The target is an antitoxin from Bacteroidota, possibly a single domain of it: MAKIKTLKSEAQDYFDTSMSNMSTSDRVKASREGKRLILAINEFFKETNEASLMDLMKEITVKKKKIEVRLKGRR

The starting antibody Fv, numbered sequentially along each chain: VH: EVQLVESGGGLVQPGGSLRLSCAASGFDFDDYSMNWVRQAPGKGLEWVSWISSDDSSTYYADSVKGRFTISRDNAKNSLSLQMNSLRDEDTAVYYCARAIFIGGSWALDVWGQGTTVTVSS VL: DIQMTQSPSSVSASVGDRVTITCRASQGINDALAWYQQKPGKAPKFLIYAASNLQSGVPSRFSGSGSGTDFTLTISSLQPEDFATYYCLQLYSYPRTFGGGTKVEIK

Folding the sequences together gives this model.
Amino acid sequence: MAKIKTLKSEAQDYFDTSMSNMSTSDRVKASREGKRLILAINEFFKETNEASLMDLMKEITVKKKKIEVRLKGRR
Amino acid sequence: EVQLVESGGGLVQPGGSLRLSCAASGFDFDDYSMNWVRQAPGKGLEWVSWISSDDSSTYYADSVKGRFTISRDNAKNSLSLQMNSLRDEDTAVYYCARAIFIGGSWALDVWGQGTTVTVSS
Amino acid sequence: DIQMTQSPSSVSASVGDRVTITCRASQGINDALAWYQQKPGKAPKFLIYAASNLQSGVPSRFSGSGSGTDFTLTISSLQPEDFATYYCLQLYSYPRTFGGGTKVEIK
């Protein structure tokens, strides 16, 4: 089970990921990574009811959706 | 050169309305959630409202809930606060502030210089 | 709602003094606390995130500590430019809440 500190660090890395150089394969991997992060963070949210974790999951979801809409990266 | 600039403050009578704007530049506005924070004359800071980066979710302080509406136009890099049914206690400098996730926690890292709202008869 | 009790409300100190400001949360907030400096007529300036991490460009004389409910901002050697009001902010839950502020005055 990943520690919440590790998940928060990975979430920050996810936010810092540039979308401008992503291939279709990169986008598929990033979509899967976003889903993994959301589900893992949600297990901690269920325990704590911490709204900051809900905000984190919401913002990861936003980036994940942006990545998924652009299945073939342009510039 | 990350910058936030508020506008739209002024003098308004109790019960009136006012719309504040915050212009963002120097960063990808649609990647960040945004906040309004106010400060009454001679008083401390009070958080007012938050909006998610894609405007799908909002929160409000109880003191403004039902009267204020936060919104954003990501195409124009603009944040807004519609203030209705204004009261004397809404008199304040209003700041917009960008939220970031850093060090495993949220923070308000960039602030505008504020716009003044005076609610007076 | 999470109340942030900040103390002292003001402090008068000399250049070179060590100044300690505290915030206490009414419930545990882990490390979801930021510190801000505000000078008269200016917007707040971001100092510290996640209770103990210095924002880029903030002088090393500033430090933060604490987790859970008790938090401290320390200025190790007060400088003339440090007179200001300091606020803590919890970002653990909504509503987000500030402490009442601590005014630091230079003698």
């Amino acid at each position: 089970m990943a520690k919440i500190k590790t998940l928060k660090s990975e979430a920050q890395d996810y936010f810092d990921t540039s979308m401008s150089n992503m291939s279709t394969s990169d986008r598929v991997k990033a979509s899967r990574e976003g889903k993994r992060l959301i589900l893992a963070i949600n297990e901690f949210f269920k325990e704590t009811n911490e709204a900051s974790l809900m905000d984190l999951m919401k913002e990861i979801t936003v980036k994940k959706k942006k990545i998924e809409v652009r299945l073939k990266g342009r510039r | 050169e990350v910058q936030l600039v508020e506008s739209g403050g002024g003098l308004v009578q109790p019960g009136g309305s006012l719309r504040l704007s915050c212009a963002a530049s120097g960063f990808d506005f649609d990647d960040y959630s945004m906040n309004w924070v106010r400060q009454a004359p001679g008083k401390g800071l009070e958080w007012v409202s938050w909006i998610s980066s894609d405007d799908s979710s909002t929160y409000y302080a109880d003191s403004v809930k039902g009267r204020f509406t936060i919104s954003r136009d990501n195409a124009k890099n603009s944040l807004s606060l519609q203030m209705n049914s204004l009261r004397d206690e809404d008199t304040a400098v209003y700041y917009c502030a960008r939220a970031i996730f850093i060090g495993g926690s949220w923070a308000l890292d960039v602030w505008g210089q504020g716009t003044t709202v005076t609610v007076s008869s | 709602d999470i109340q942030m009790t900040q103390s002292p409300s003001s402090v008068s100190a000399s250049v070179g003094d060590r100044v300690t400001i505290t915030c206490r949360a009414s419930q545990g907030i882990n490390d979801a606390l930021a510190w801000y400096q505000q000078k008269p007529g200016k917007a707040p300036k971001f100092l510290i995130y996640a209770a103990s991490n210095l924002q880029s460009g903030v002088p090393s004389r500033f430090s933060g500590s604490g987790s859970g409910t008790d938090f401290t901002l320390t200025i190790s050697s007060l400088q003339p430019e440090d007179f200001a009001t300091y606020y803590c902010l919890q970002l653990y839950s909504y509503p987000r809440t500030f402490g009442g502020g601590t005014k630091v005055e230079i003698k």

All structures and binding effects described here are computed, not measured.

The variant with heavy-chain W106D and light-chain L91H is predicted to lose much of its affinity. In the starting design, the first template, W106 of CDR-H3 lies against target S52, D55, L56 and E59 and hydrogen-bonds to the S52 backbone, while L91 only grazes that serine. The variant cannot be placed reliably. Putting a carboxylate beside acidic residues is a likely cause, though L91H may contribute.

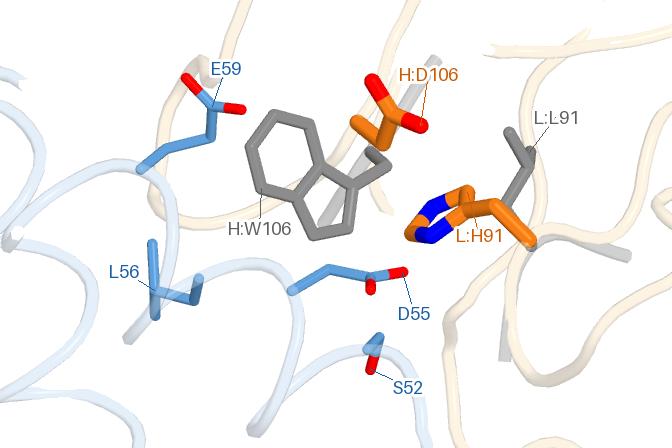
Heavy-chain W106D and light-chain L91H, old side chains gray and new ones orange, with target S52, D55, L56 and E59 in blue. The close-ups each come from a single predicted structure, whose polar contacts are dashed; only those that persist from model to model count as bonds in the text.

For heavy-chain D54G with light-chain S93N, the predicted effect on binding is favorable. Glycine gives up most of the CDR-H2 aspartate's contact with target V62, while the CDR-L3 asparagine hydrogen-bonds to the backbone of target A51, a residue serine only brushes. The new bond or a freer loop could explain the gain. Both mutations enter the template.

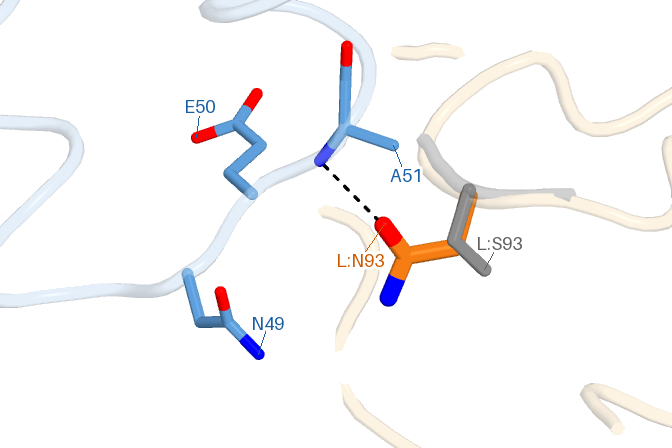
Light-chain S93N with target N49, E50 and A51.

Heavy-chain S52G with light-chain Y92F is expected to bind less tightly than the template. Glycine, like serine, hardly meets target E59, and phenylalanine keeps the packing on target E50 and the backbone bond to target S52. A backbone hydrogen bond to target Q12 shifts from heavy-chain F101 to G103. These small changes do not explain the loss.

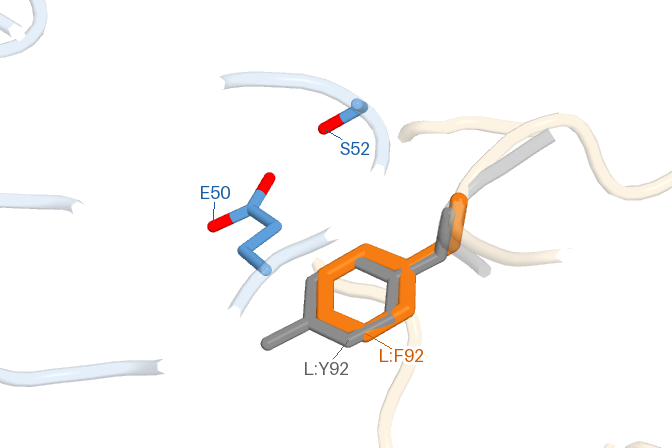
Light-chain Y92F with target E50 and S52.

Next is heavy-chain S33T with G103S, whose modelled binding is weaker than the template's. Threonine in CDR-H1 packs against target E59, which serine only skims, and heavy-chain position 103 stays marginal to target Q12. Branching at 33 or the loss of a flexible glycine may strain the loops, but the contacts show no clear cause.

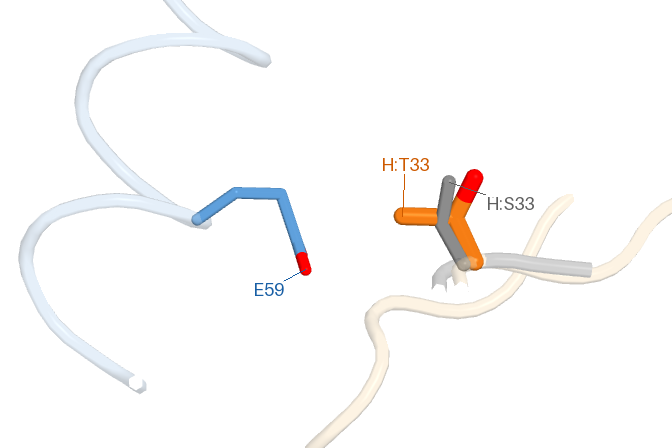
Heavy-chain S33T with target E59.

For heavy-chain D30E and W106M with light-chain Y92D, the computed verdict is a large loss. No dependable binding mode emerges. In the template, D30 forms a salt bridge with target K66, W106 covers the helix around target L56, and Y92 rests on target E50. Methionine lacks the indole's breadth and hydrogen-bond donor, and aspartate may repel E50, but the effects cannot be separated.

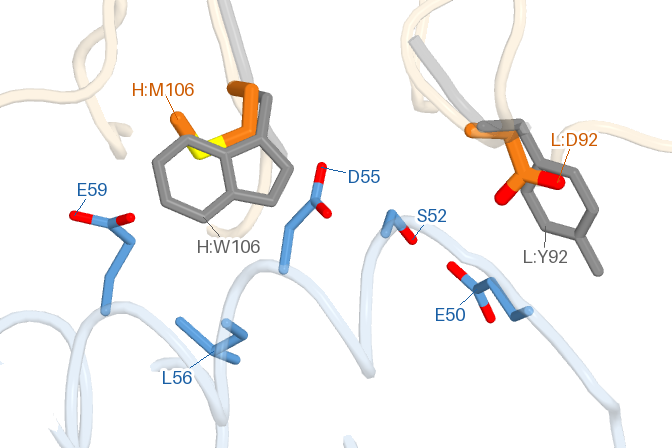
Heavy-chain W106M and light-chain Y92D laid onto the template's pose, with target E50, S52, D55, L56 and E59.

Following heavy-chain S53E and G54V, predicted binding is sharply reduced. S53 hydrogen-bonds to target E59 through both backbone and side chain, whereas glutamate presents a like charge, probably a costly exchange. Valine packs against target K58 and V62, and heavy-chain D55 gains a salt bridge to K58. However, heavy-chain D30 loses its bonds to target K66, and heavy-chain S57 its packing on K58.

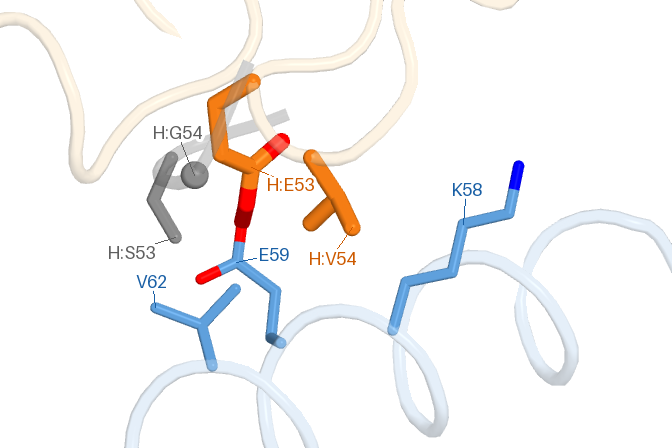
Heavy-chain S53E and G54V with target K58, E59 and V62.

The variant with heavy-chain F101Y and light-chain A32S is predicted to keep about the template's affinity. Tyrosine preserves the CDR-H3 ring's packing on target K8, F15 and L56, and trades a backbone hydrogen bond to target Q12 for packing there. The CDR-L1 serine just reaches target E50. The added hydroxyls seem tolerated, but neither mutation is carried forward here.

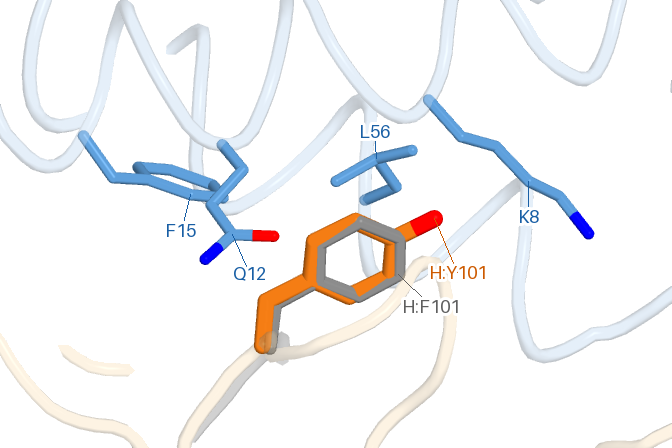
Heavy-chain F101Y with target K8, Q12, F15 and L56.

The computed effect of heavy-chain S52L on binding is essentially null. Serine scarcely contacts target E59, while leucine lies along target K58 and E59. Heavy-chain Y59 gains a hydrogen bond to target D55, but heavy-chain W50 and S57 stop packing on target D55 and K58, respectively. Gains and losses may cancel, and the template stands.

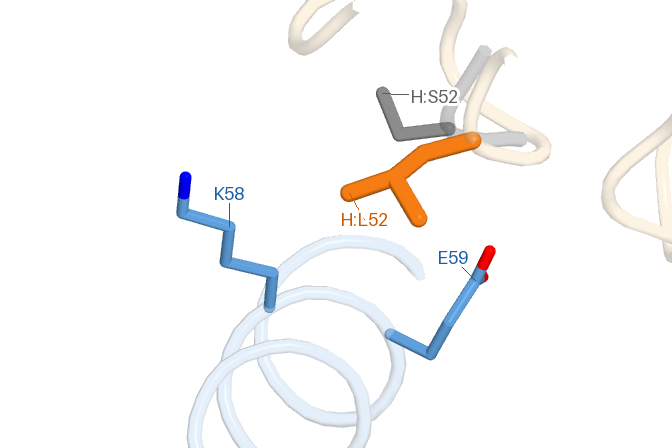
Heavy-chain S52L with target K58 and E59.

Heavy-chain F101Q with light-chain Y92K and Y94L is expected to bind far less tightly than the template. The variant removes the rings that meet target K8, F15 and L56 on the heavy-chain side and target E50, A51 and D55 on the light-chain side, along with the Y94 hydroxyl that bonds to D55. It has no reliable placement, plausibly because so much aromatic surface goes at once.

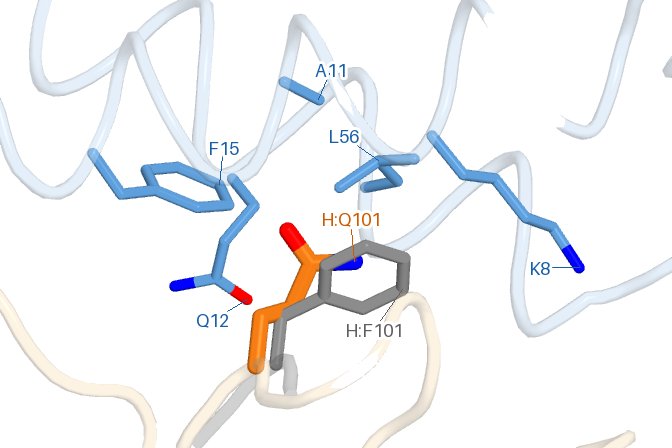
Heavy-chain F101Q laid onto the template's pose, with target K8, A11, Q12, F15 and L56.

With heavy-chain S33K and F101D plus light-chain N93Y, modelled binding is much weaker than the template's. The complex is too uncertain to show whether lysine pairs with target E59. Aspartate is probably a poor substitute for a ring against hydrophobic target F15 and L56, and N93Y removes the amide that bonds to target A51.

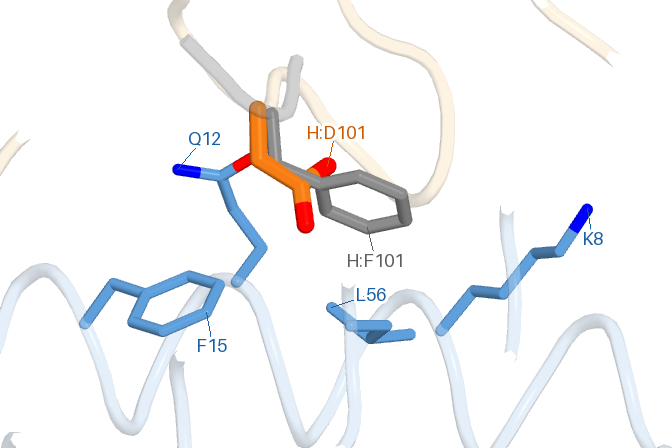
Heavy-chain F101D laid onto the template's pose, with target K8, Q12, F15 and L56.

For heavy-chain W50E with light-chain N30K, the predicted verdict is a large loss. The CDR-L1 lysine turns a glancing contact with target E50 into packing and a salt bridge. In CDR-H2, however, a tryptophan resting on target D55 becomes a carboxylate close to it, and heavy-chain S57 loses its packing on target K58. Repulsion at D55 probably outweighs the new ion pair.

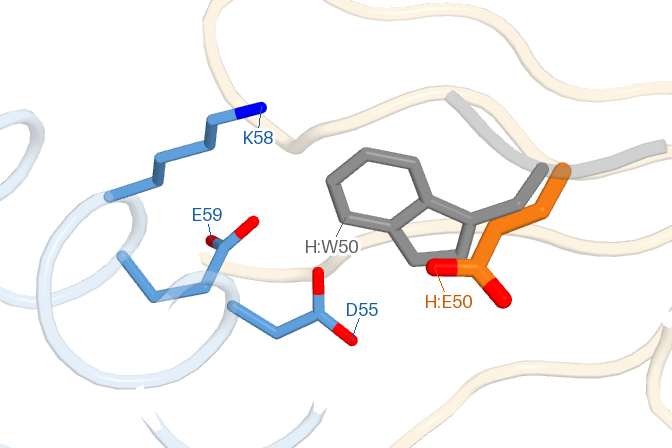
Heavy-chain W50E with target D55, K58 and E59.

Following heavy-chain W106Q, computed binding is greatly reduced, and no convincing complex forms. This mutation isolates the tryptophan's importance. Glutamine could in principle still donate a hydrogen bond to the backbone of target S52, so the result suggests that the indole's broad packing across target S52, D55, L56 and E59 is what matters.

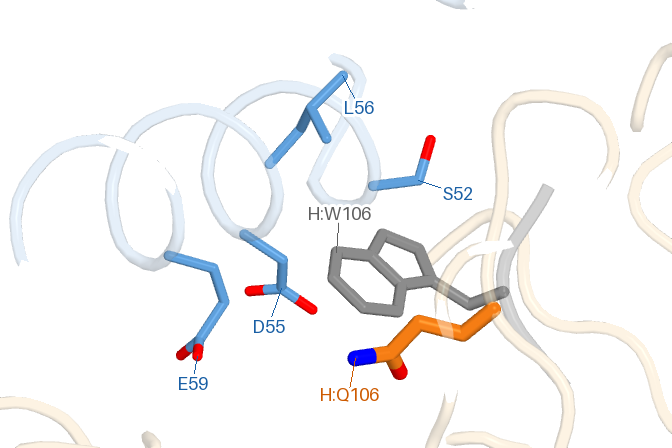
Heavy-chain W106Q laid onto the template's pose, with target S52, D55, L56 and E59.

The heavy-chain S33Y, I102V and G103L variant is predicted to lose a great deal of affinity. In the template, S33 sits at the edge of target E59, I102 bonds to target Q12 through its backbone, and G103 brushes Q12. The variant's own contacts are uncertain. Bulky side chains replacing small ones may crowd the interface or reshape CDR-H3.

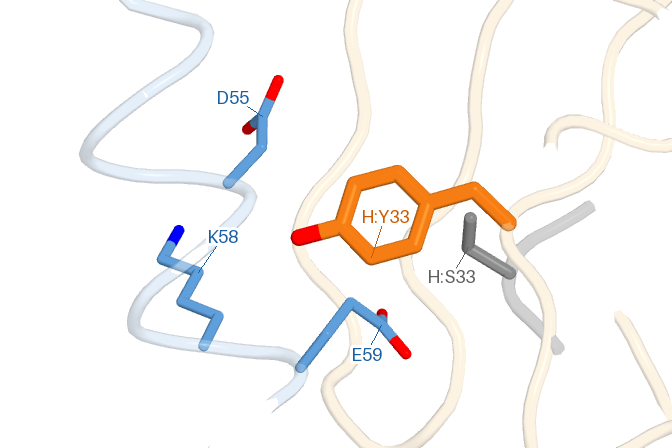
Heavy-chain S33Y with target D55, K58 and E59.

Heavy-chain S33R and F101W with light-chain N93H are expected to give looser binding than the template. Yet each adds contacts. Arginine forms salt bridges with target D55 and E59, tryptophan keeps the ring packing and bonds to the backbone of target K8, and histidine keeps the bond to target A51 while packing there and on E50. The cost may lie elsewhere: heavy-chain W50 loses its packing on target D55, and heavy-chain Y59 and G104 lose hydrogen bonds to target K58 and K8, respectively.

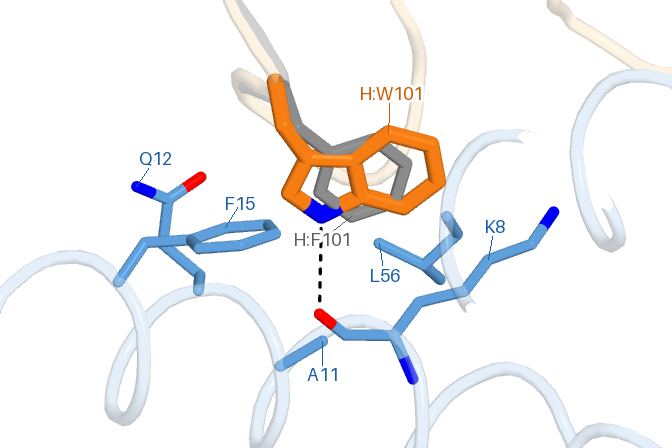
Heavy-chain F101W with target K8, A11, Q12, F15 and L56.

The modelled effect of heavy-chain W106R with light-chain N93S on binding is strongly unfavorable, leaving no trustworthy arrangement of the partners. Arginine complements the charge of target D55 and E59, but presumably cannot reproduce the indole's fit against target L56. The reversion to serine also removes the side chain that bonds to target A51.

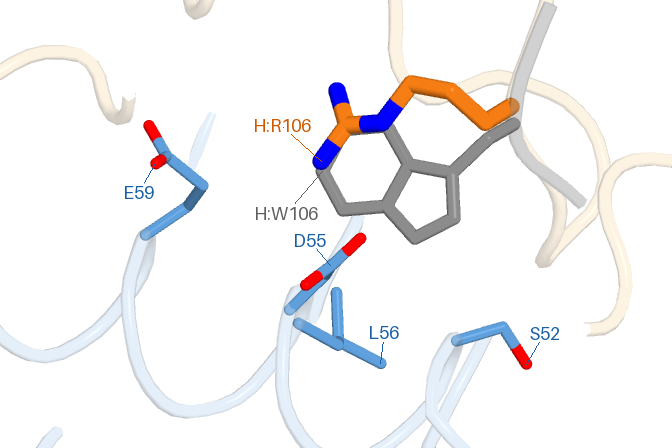
Heavy-chain W106R laid onto the template's pose, with target S52, D55, L56 and E59.

Next come heavy-chain G54Y and S56G with light-chain L91N, whose predicted binding is far weaker than the template's. Tyrosine spreads over target K58, T61, V62 and K65, while the other mutated sites still make little or no contact. Heavy-chain D55 gains a salt bridge to target K58, but heavy-chain S57 loses its packing there, and heavy-chain D30 and S53 lose backbone bonds to target K66 and E59. The resemblance to the G54V variant suggests that bulk here displaces neighboring contacts.

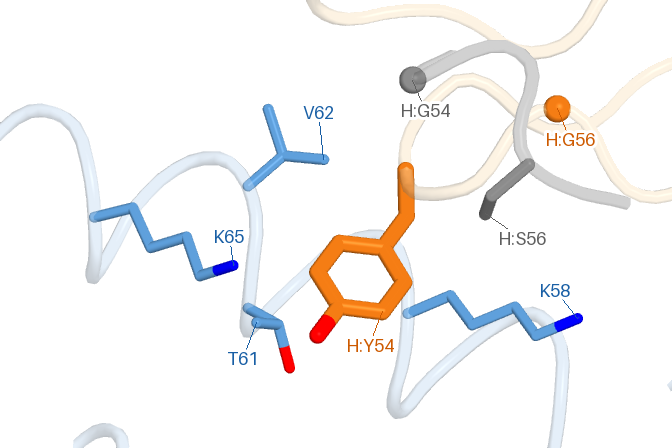
Heavy-chain G54Y and S56G, with the template laid onto the new pose, beside target K58, T61, V62 and K65.

For heavy-chain A99L, F101Y and I102K, the computed verdict is a gain. Neither alanine nor leucine at 99 steadily contacts the target. Tyrosine again packs on target K8, Q12, F15 and L56, lysine only grazes Q12, and both positions lose their backbone bonds to it. The contacts do not explain the improvement. Since the earlier F101Y variant is neutral, A99L or I102K may help by shaping CDR-H3, though neither is tested alone. All three enter the template.

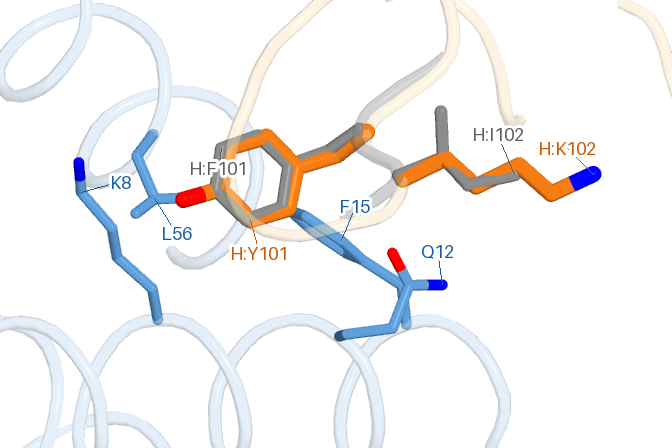
Heavy-chain F101Y and I102K with target K8, Q12, F15 and L56.

Following heavy-chain S52L on this template, predicted binding is enhanced. Where serine only skims target E59, leucine packs against target K58, E59 and now V62, and heavy-chain S33 gains hydrogen bonds to E59. Heavy-chain W50, Y101 and W106 lose packing on target D55, Q12 and F15, respectively. The same mutation is neutral on the earlier template, so the altered CDR-H3 may let leucine seat more fully. It is kept.

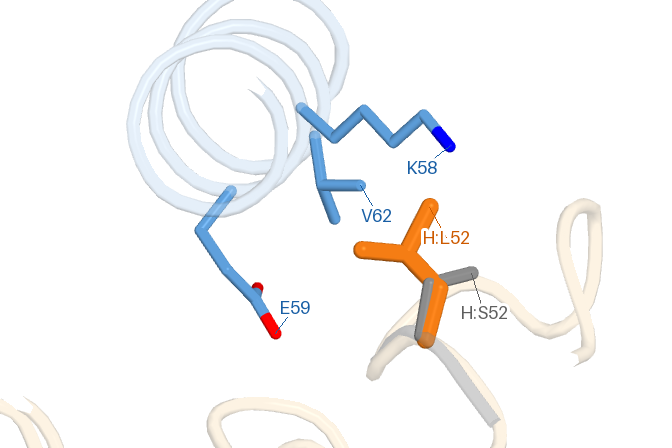
Heavy-chain S52L with target K58, E59 and V62.

The best design overall carries heavy-chain S52L, D54G, A99L, F101Y and I102K with light-chain S93N. Its interface is modelled with confidence, and it is predicted to bind far better than the start.

Its sequence: VH: EVQLVESGGGLVQPGGSLRLSCAASGFDFDDYSMNWVRQAPGKGLEWVSWILSGDSSTYYADSVKGRFTISRDNAKNSLSLQMNSLRDEDTAVYYCARLIYKGGSWALDVWGQGTTVTVSS VL: DIQMTQSPSSVSASVGDRVTITCRASQGINDALAWYQQKPGKAPKFLIYAASNLQSGVPSRFSGSGSGTDFTLTISSLQPEDFATYYCLQLYNYPRTFGGGTKVEIK

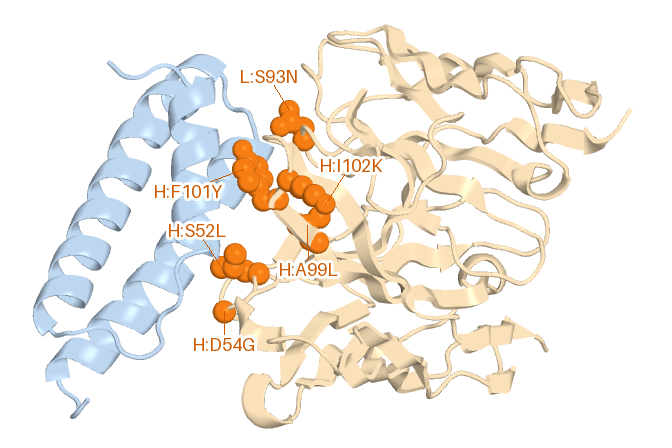
The final complex, with the target pale blue, the binder pale orange and side chains that differ from the start as orange spheres.

Against this target, the predictions favor an aromatic core in CDR-H3: tryptophan at heavy-chain 106 across target S52, D55, L56 and E59, and phenylalanine or tyrosine at heavy-chain 101 against target K8, F15 and L56. Around it, they favor small hydrogen-bonding serines at heavy-chain 33 and 53 for target E59, and glycine at heavy-chain 54. Leucine at heavy-chain 52 suits target V62 and the aliphatic stems of K58 and E59, with a predicted gain only alongside the CDR-H3 mutations.

The best models also keep heavy-chain D30 and D31 paired with target K66, heavy-chain S57 on target K58, and the heavy-chain G104 backbone on target K8. Light-chain Y92 and N93 hold target E50 to S52 through packing and bonds to the backbone, while light-chain Y94 and R96 give target D55 a hydroxyl and a positive charge.

The predictions disfavor acidic side chains near target D55 and E59, removal of the central rings, and larger residues at heavy-chain 33, 54 and 103, although only the loss of heavy-chain W106 is tested in isolation. They favor preserving the existing hydrogen-bond network over adding salt bridges or packing at its expense.